Substitutions in a nanobody designed against a CHAP domain-containing protein

The target is a CHAP domain-containing protein from Candidatus Minimicrobia vallesae.

Target sequence: MLFGISTTTSASRSWLTASVGNRYAAGNCTWYAYERRLQLGRPIGSFWGNANTWATSARAAGFVVNNTPAPGAIFQTVWGGYGYGHVGIVERVDGGVVYVCDMNYAGYGIISSRIVPLAEAVLYNFIH

Starting nanobody, numbered sequentially along the chain: QVQLQESGGGLVQAGGSLRLSCAASGTTVSENTSGWYRQAPGKEREFVATINFRGSTNYADSVKGRFTISRDNAKNTVYLQMNSLKPEDTAVYYCAVELRDGLFKLYWGQGTQVTVSS

All structures and binding effects here are model predictions and may differ from what experiments would show.

Thr50Ser, in CDR2 of the binder, is predicted to favor binding. Thr50 lies against target Val78 and Trp79. Serine, which keeps the hydroxyl but lacks the methyl group, touches only Val78, and binder Asn58 now meets that valine too. The smaller side chain may let this face of the binder settle more comfortably around Val78. The variant becomes the parent sequence, on which further substitutions are made.

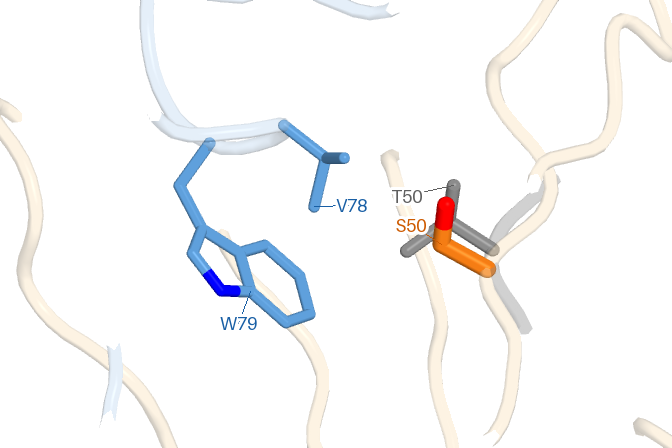
Thr50Ser near target Val78 and Trp79, with the old side chain in gray, the new one in orange and target residues in blue. Here and below, any dashes link polar atoms that lie close in one sampled model; the text follows the consensus of the predictions, so the two can differ.

With Arg100Thr in CDR3, modelled binding is severely compromised. Arg100 rests against target Tyr82 and hydrogen-bonds to its backbone, whereas the variant cannot be placed reliably on the target. A short, branched threonine probably cannot reach that backbone. Arg100 is retained.

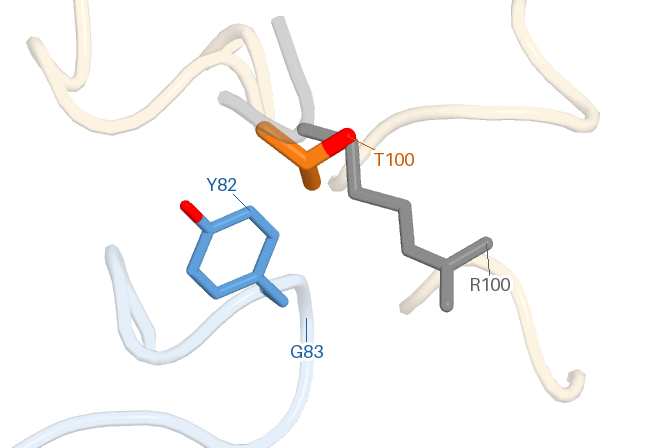
Arg100Thr overlaid on the parent pose, with target Tyr82 and Gly83.

After Leu103Lys in CDR3, the binder shows a large gain in predicted affinity over the parent sequence. Leu103 only grazes target Tyr105, and lysine makes no persistent contact, so the contacts do not explain the gain. A charged side chain may simply suit an exposed loop position better than a hydrophobic one. Lys103 is carried forward with Ser50.

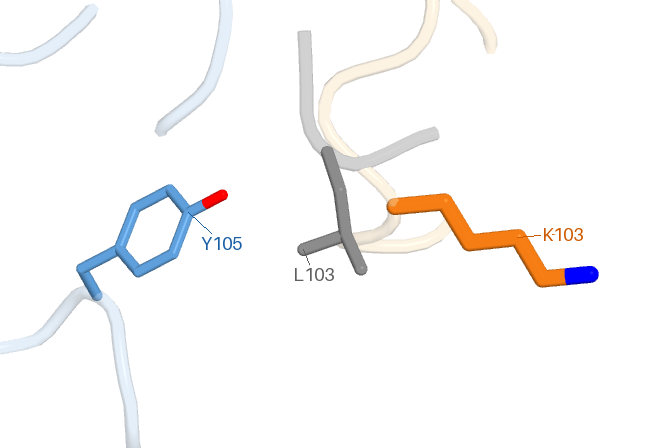
Leu103Lys beside target Tyr105.

The computed effect of Arg54Glu + Phe104Leu, in CDR2 and CDR3 respectively, is about neutral. Glu54 keeps the contact that arginine makes with target Tyr84 and adds a hydrogen bond to it. Phe104 lies against target Gly80, His86 and Tyr105; leucine keeps only Tyr105 of these, meets target Leu2 and Phe3, and forms a backbone-to-backbone hydrogen bond with Leu2. Binder Glu98 and Leu106 also touch Leu2, and binder Asn58 hydrogen-bonds to target Thr56. These new contacts bring no net benefit, and the pair is not adopted.

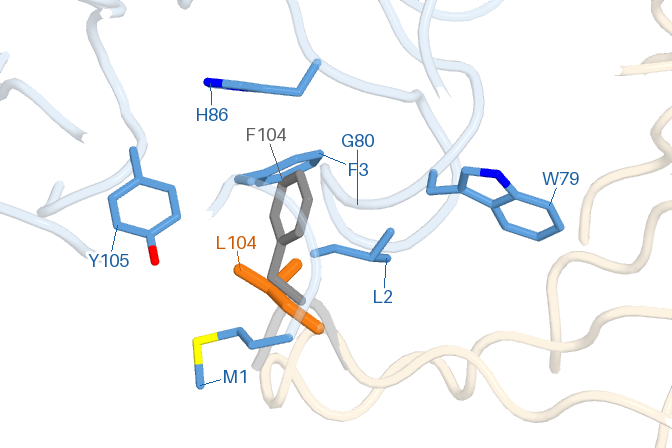
Phe104Leu with target Met1, Leu2, Phe3, Trp79, Gly80, His86 and Tyr105.

For Arg54Glu alone, the predicted verdict on binding is neutral. Glutamate again touches target Tyr84 and adds a hydrogen bond, whose value may be offset by the cost of stripping water from a carboxylate. Tolerance of the reversal suggests that the sign of the charge matters little here. The parent sequence is unchanged.

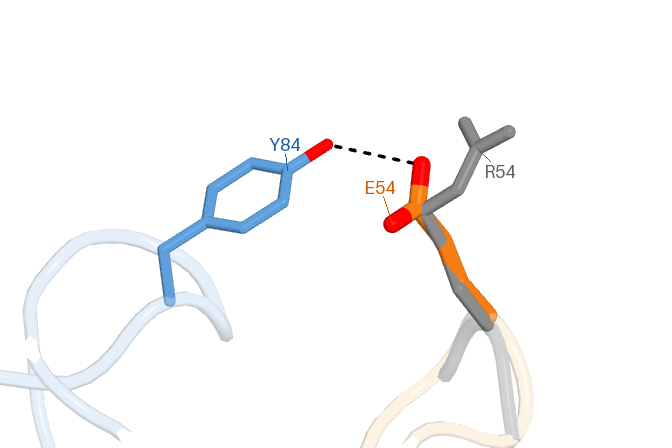
Arg54Glu beside target Tyr84.

Relative to the parent sequence, Thr33Leu in CDR1 makes the modelled interaction much weaker. Thr33 sits against target Trp79, and with leucine no dependable binding arrangement emerges. The longer side chain may crowd the indole ring, or the threonine hydroxyl may be missed. The substitution is dropped.

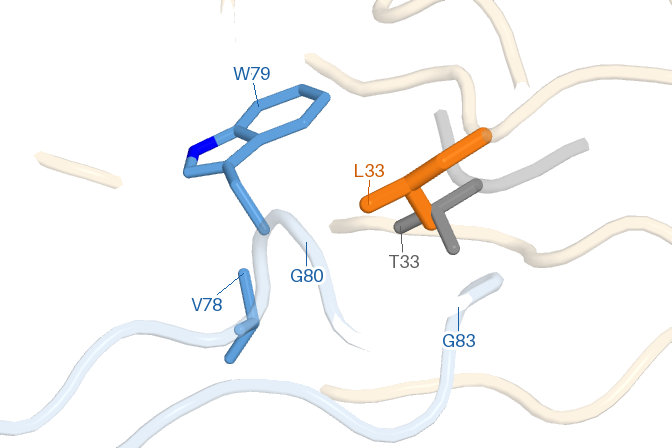
Thr33Leu with target Val78, Trp79, Gly80 and Gly83.

Ala96Gly, at the base of CDR3, is predicted to disfavor binding strongly. The alanine methyl group touches target Trp79, and without it the position of the binder becomes uncertain. Glycine could both leave a gap beside the ring and loosen the backbone supporting the loop. Ala96 stays.

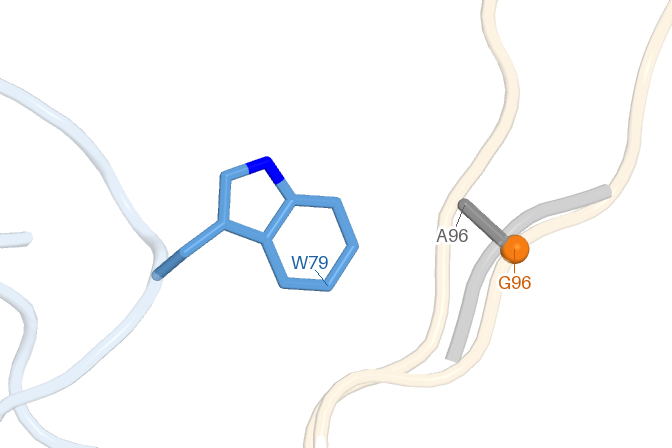
Ala96Gly overlaid on the parent pose, with target Trp79.

With Leu106Val in CDR3, binding is expected to be greatly compromised. Leu106 is another side chain against target Trp79, and the variant yields no trustworthy complex. Valine is also hydrophobic but is shorter and branches closer to the backbone, so reach and shape probably matter here. Leu106 is kept.

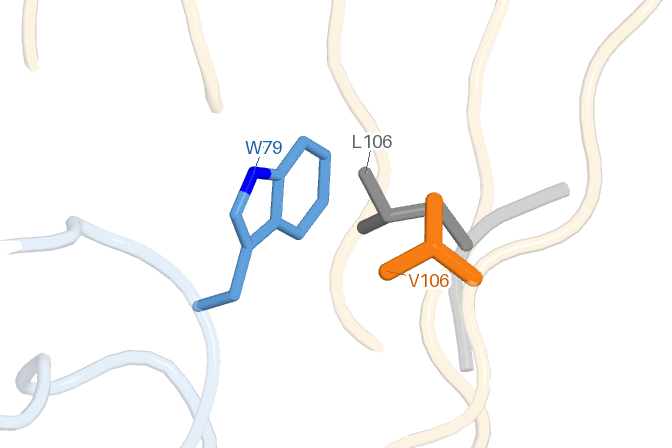
Leu106Val beside target Trp79.

After Asn52Met in CDR2, the binder shows a large loss in predicted affinity relative to the parent sequence. Binder Asn52 hydrogen-bonds to the backbone of target Gly83, while the variant has no well-defined placement. Methionine is longer and lacks the amide, so it probably forfeits that bond. It is not adopted.

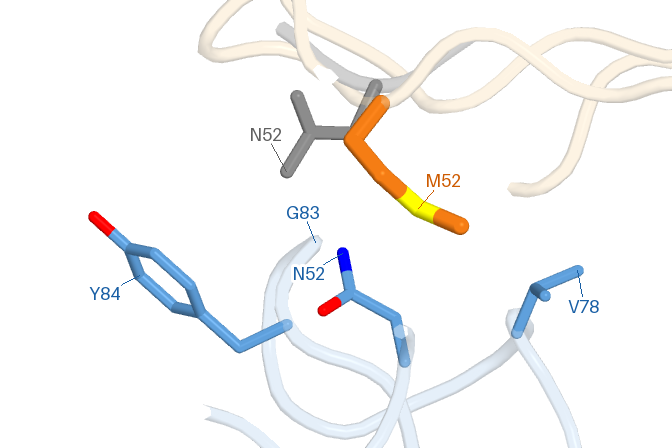
Binder Asn52Met overlaid on the parent pose, with target Asn52, Val78, Gly83 and Tyr84.

The computed effect of Thr33Ala on binding is highly detrimental. No reliable complex is obtained to compare with the threonine contact on target Trp79. Because a smaller residue fails as leucine does, crowding cannot be the whole explanation, and the branched shape or hydroxyl of threonine may be needed. Thr33 remains.

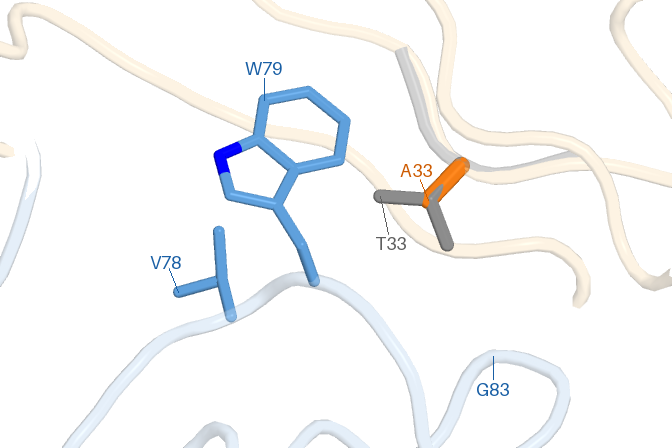
Thr33Ala overlaid on the parent pose, with target Val78, Trp79 and Gly83.

For Arg100Asn, the predicted verdict is strongly unfavorable. Asparagine still touches target Tyr82 but loses the hydrogen bond to its backbone and the contact with target Gly83. Nearby, binder Asn52 shifts its hydrogen bond from the Gly83 backbone to that of Tyr82, and binder Thr33 now touches Gly83 and bonds to its backbone. Binder Ser50 and Phe53 lose contact with target Val78 and Gly83, respectively. This rearrangement apparently cannot replace the long reach of arginine, which is retained.

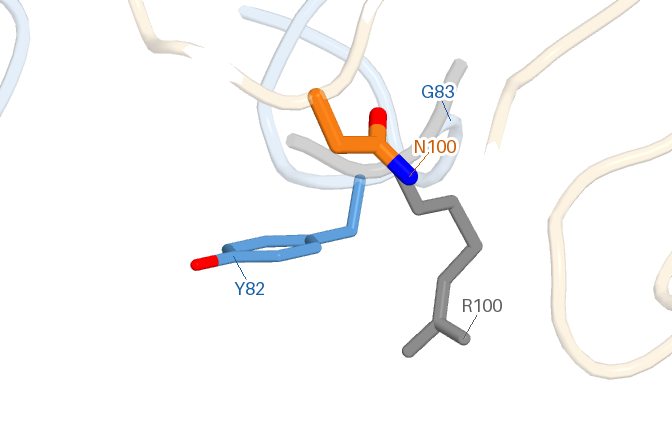
Arg100Asn with target Tyr82 and Gly83.

Relative to the parent sequence, Thr33Phe makes the predicted interaction far weaker. With a phenyl ring replacing the compact group against target Trp79, the binder finds no convincing position. Phenylalanine, leucine and alanine differ widely in size, but all lack the hydroxyl and beta branch, which points to a specific fit for threonine. The variant is set aside.

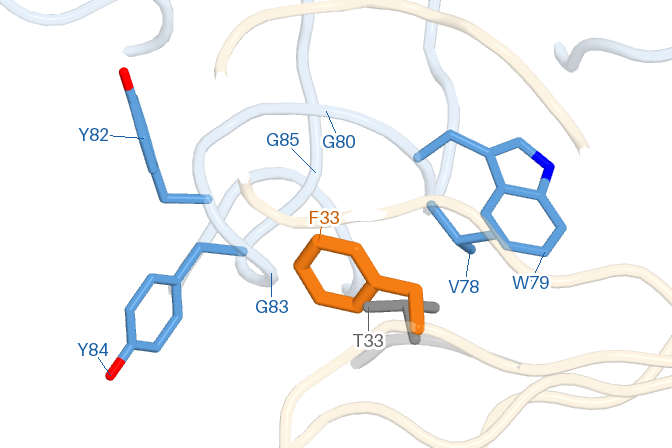
Thr33Phe overlaid on the parent pose, with target Val78, Trp79, Gly80, Tyr82, Gly83, Tyr84 and Gly85.

Phe53Trp, in CDR2, is predicted to disfavor binding. Both rings lie against target Gly83 and Tyr84, so the contacts offer no clear cause. The larger indole may fit this surface less well. Phe53 is kept.

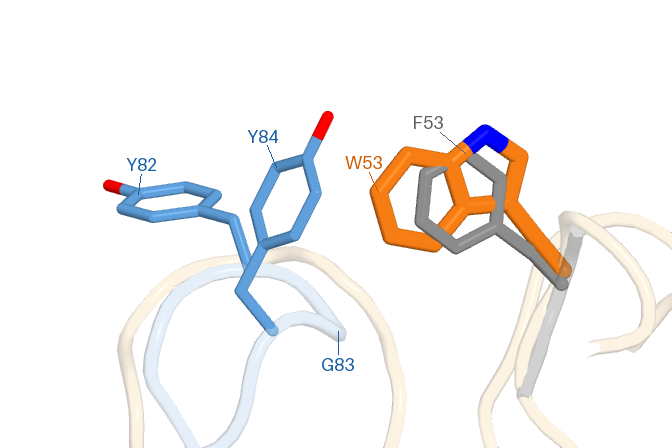
Phe53Trp with target Tyr82, Gly83 and Tyr84.

With Arg100Lys + Leu106His, modelled binding is severely compromised. In the parent sequence Arg100 engages target Tyr82 and Gly83, and Leu106 engages target Trp79; the variant cannot be positioned with confidence. Lysine keeps the charge without the guanidinium group, and histidine brings polarity to a hydrophobic contact. Either or both could be responsible, and neither is carried forward.

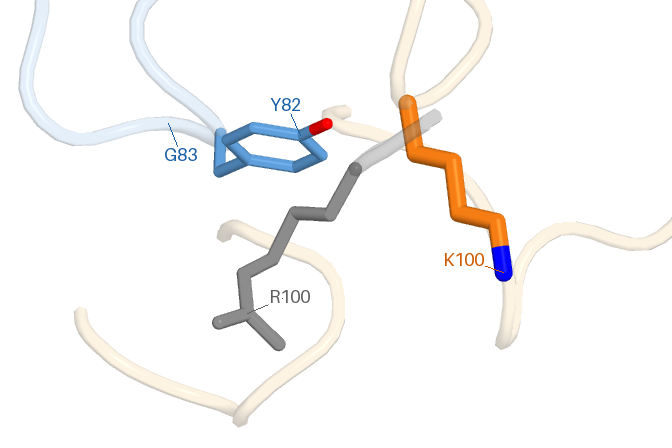
Arg100Lys with target Tyr82 and Gly83.

After Asp101Gly + Phe104Leu, both in CDR3, the binder shows a gain in predicted affinity over the parent sequence. Position 101 only brushes target Tyr82 before and after. Leu104 keeps the contact with target Tyr105 and exchanges Gly80 and His86 for the aromatic Phe75 and Trp79. Binder Lys103 now rests against Tyr105, while binder Asn58 loses its hydrogen bond to the backbone of target Asn52. Glycine may let the loop seat leucine in this hydrophobic patch, since Leu104 lies differently in the earlier variant that retains Asp101. Neither substitution is tested alone, however, so the gain belongs to the pair. Both enter the parent sequence.

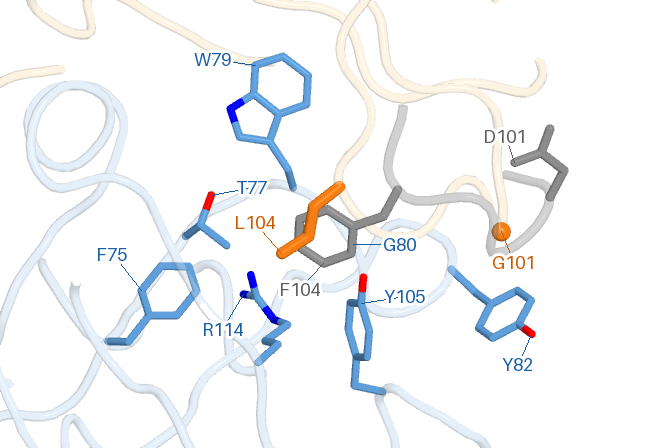
Asp101Gly + Phe104Leu with target Phe75, Thr77, Trp79, Gly80, Tyr82, Tyr105 and Arg114.

The computed effect of Lys103Pro on binding is highly detrimental. Lys103 touches target Tyr105 and hydrogen-bonds to it through the binder backbone, whereas proline makes no lasting contact. Binder Leu104 loses target Phe75 and Tyr105, and binder Arg100 loses its bond to the target Tyr82 backbone, although binder Asn58 regains its bond to target Asn52. Proline lacks a backbone NH and restricts the chain, so it probably distorts the loop. Lys103 is retained.

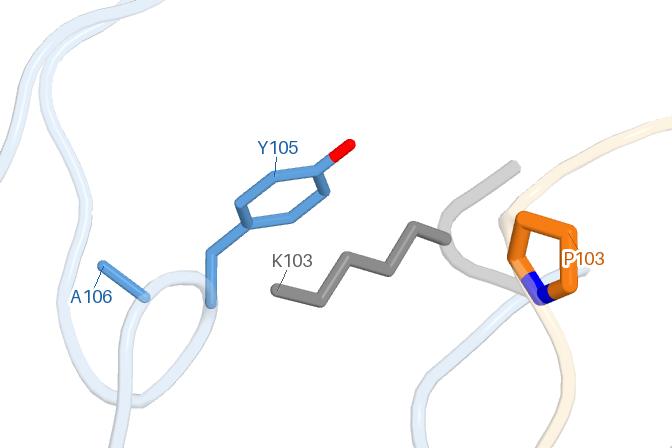
Lys103Pro with target Tyr105 and Ala106.

The best design carries Thr50Ser + Asp101Gly + Leu103Lys + Phe104Leu. It is predicted to bind far better than the starting nanobody, and its interface is modelled with confidence.

Final sequence: QVQLQESGGGLVQAGGSLRLSCAASGTTVSENTSGWYRQAPGKEREFVASINFRGSTNYADSVKGRFTISRDNAKNTVYLQMNSLKPEDTAVYYCAVELRGGKLKLYWGQGTQVTVSS

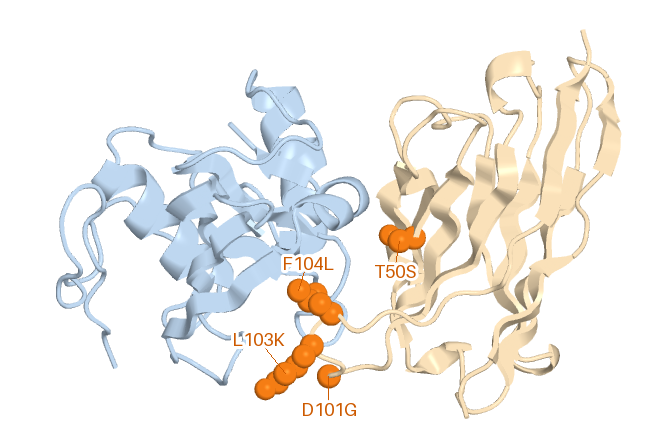
The whole final complex, with the target in pale blue, the binder in pale orange and side chains that differ from the start as orange spheres.

The predictions favor a binder that closely surrounds target Trp79, using threonine at 33, alanine at 96 and leucine at 106, along with Tyr37 and Glu98, which are not varied. Leucine at 104, paired with glycine at 101, extends this cluster to target Phe75 and Tyr105. Along target Tyr82 to Tyr84, they favor arginine at 100 and asparagine at 52 for hydrogen bonds to the target backbone, and phenylalanine over tryptophan at 53. A small serine suits binder position 50 beside target Val78, lysine is preferred to leucine at 103, and position 54 accepts either arginine or glutamate. The predictions argue against trimming binder Ala96 or Leu106, placing nonpolar residues at 33 or 52, shortening Arg100, or introducing proline at 103.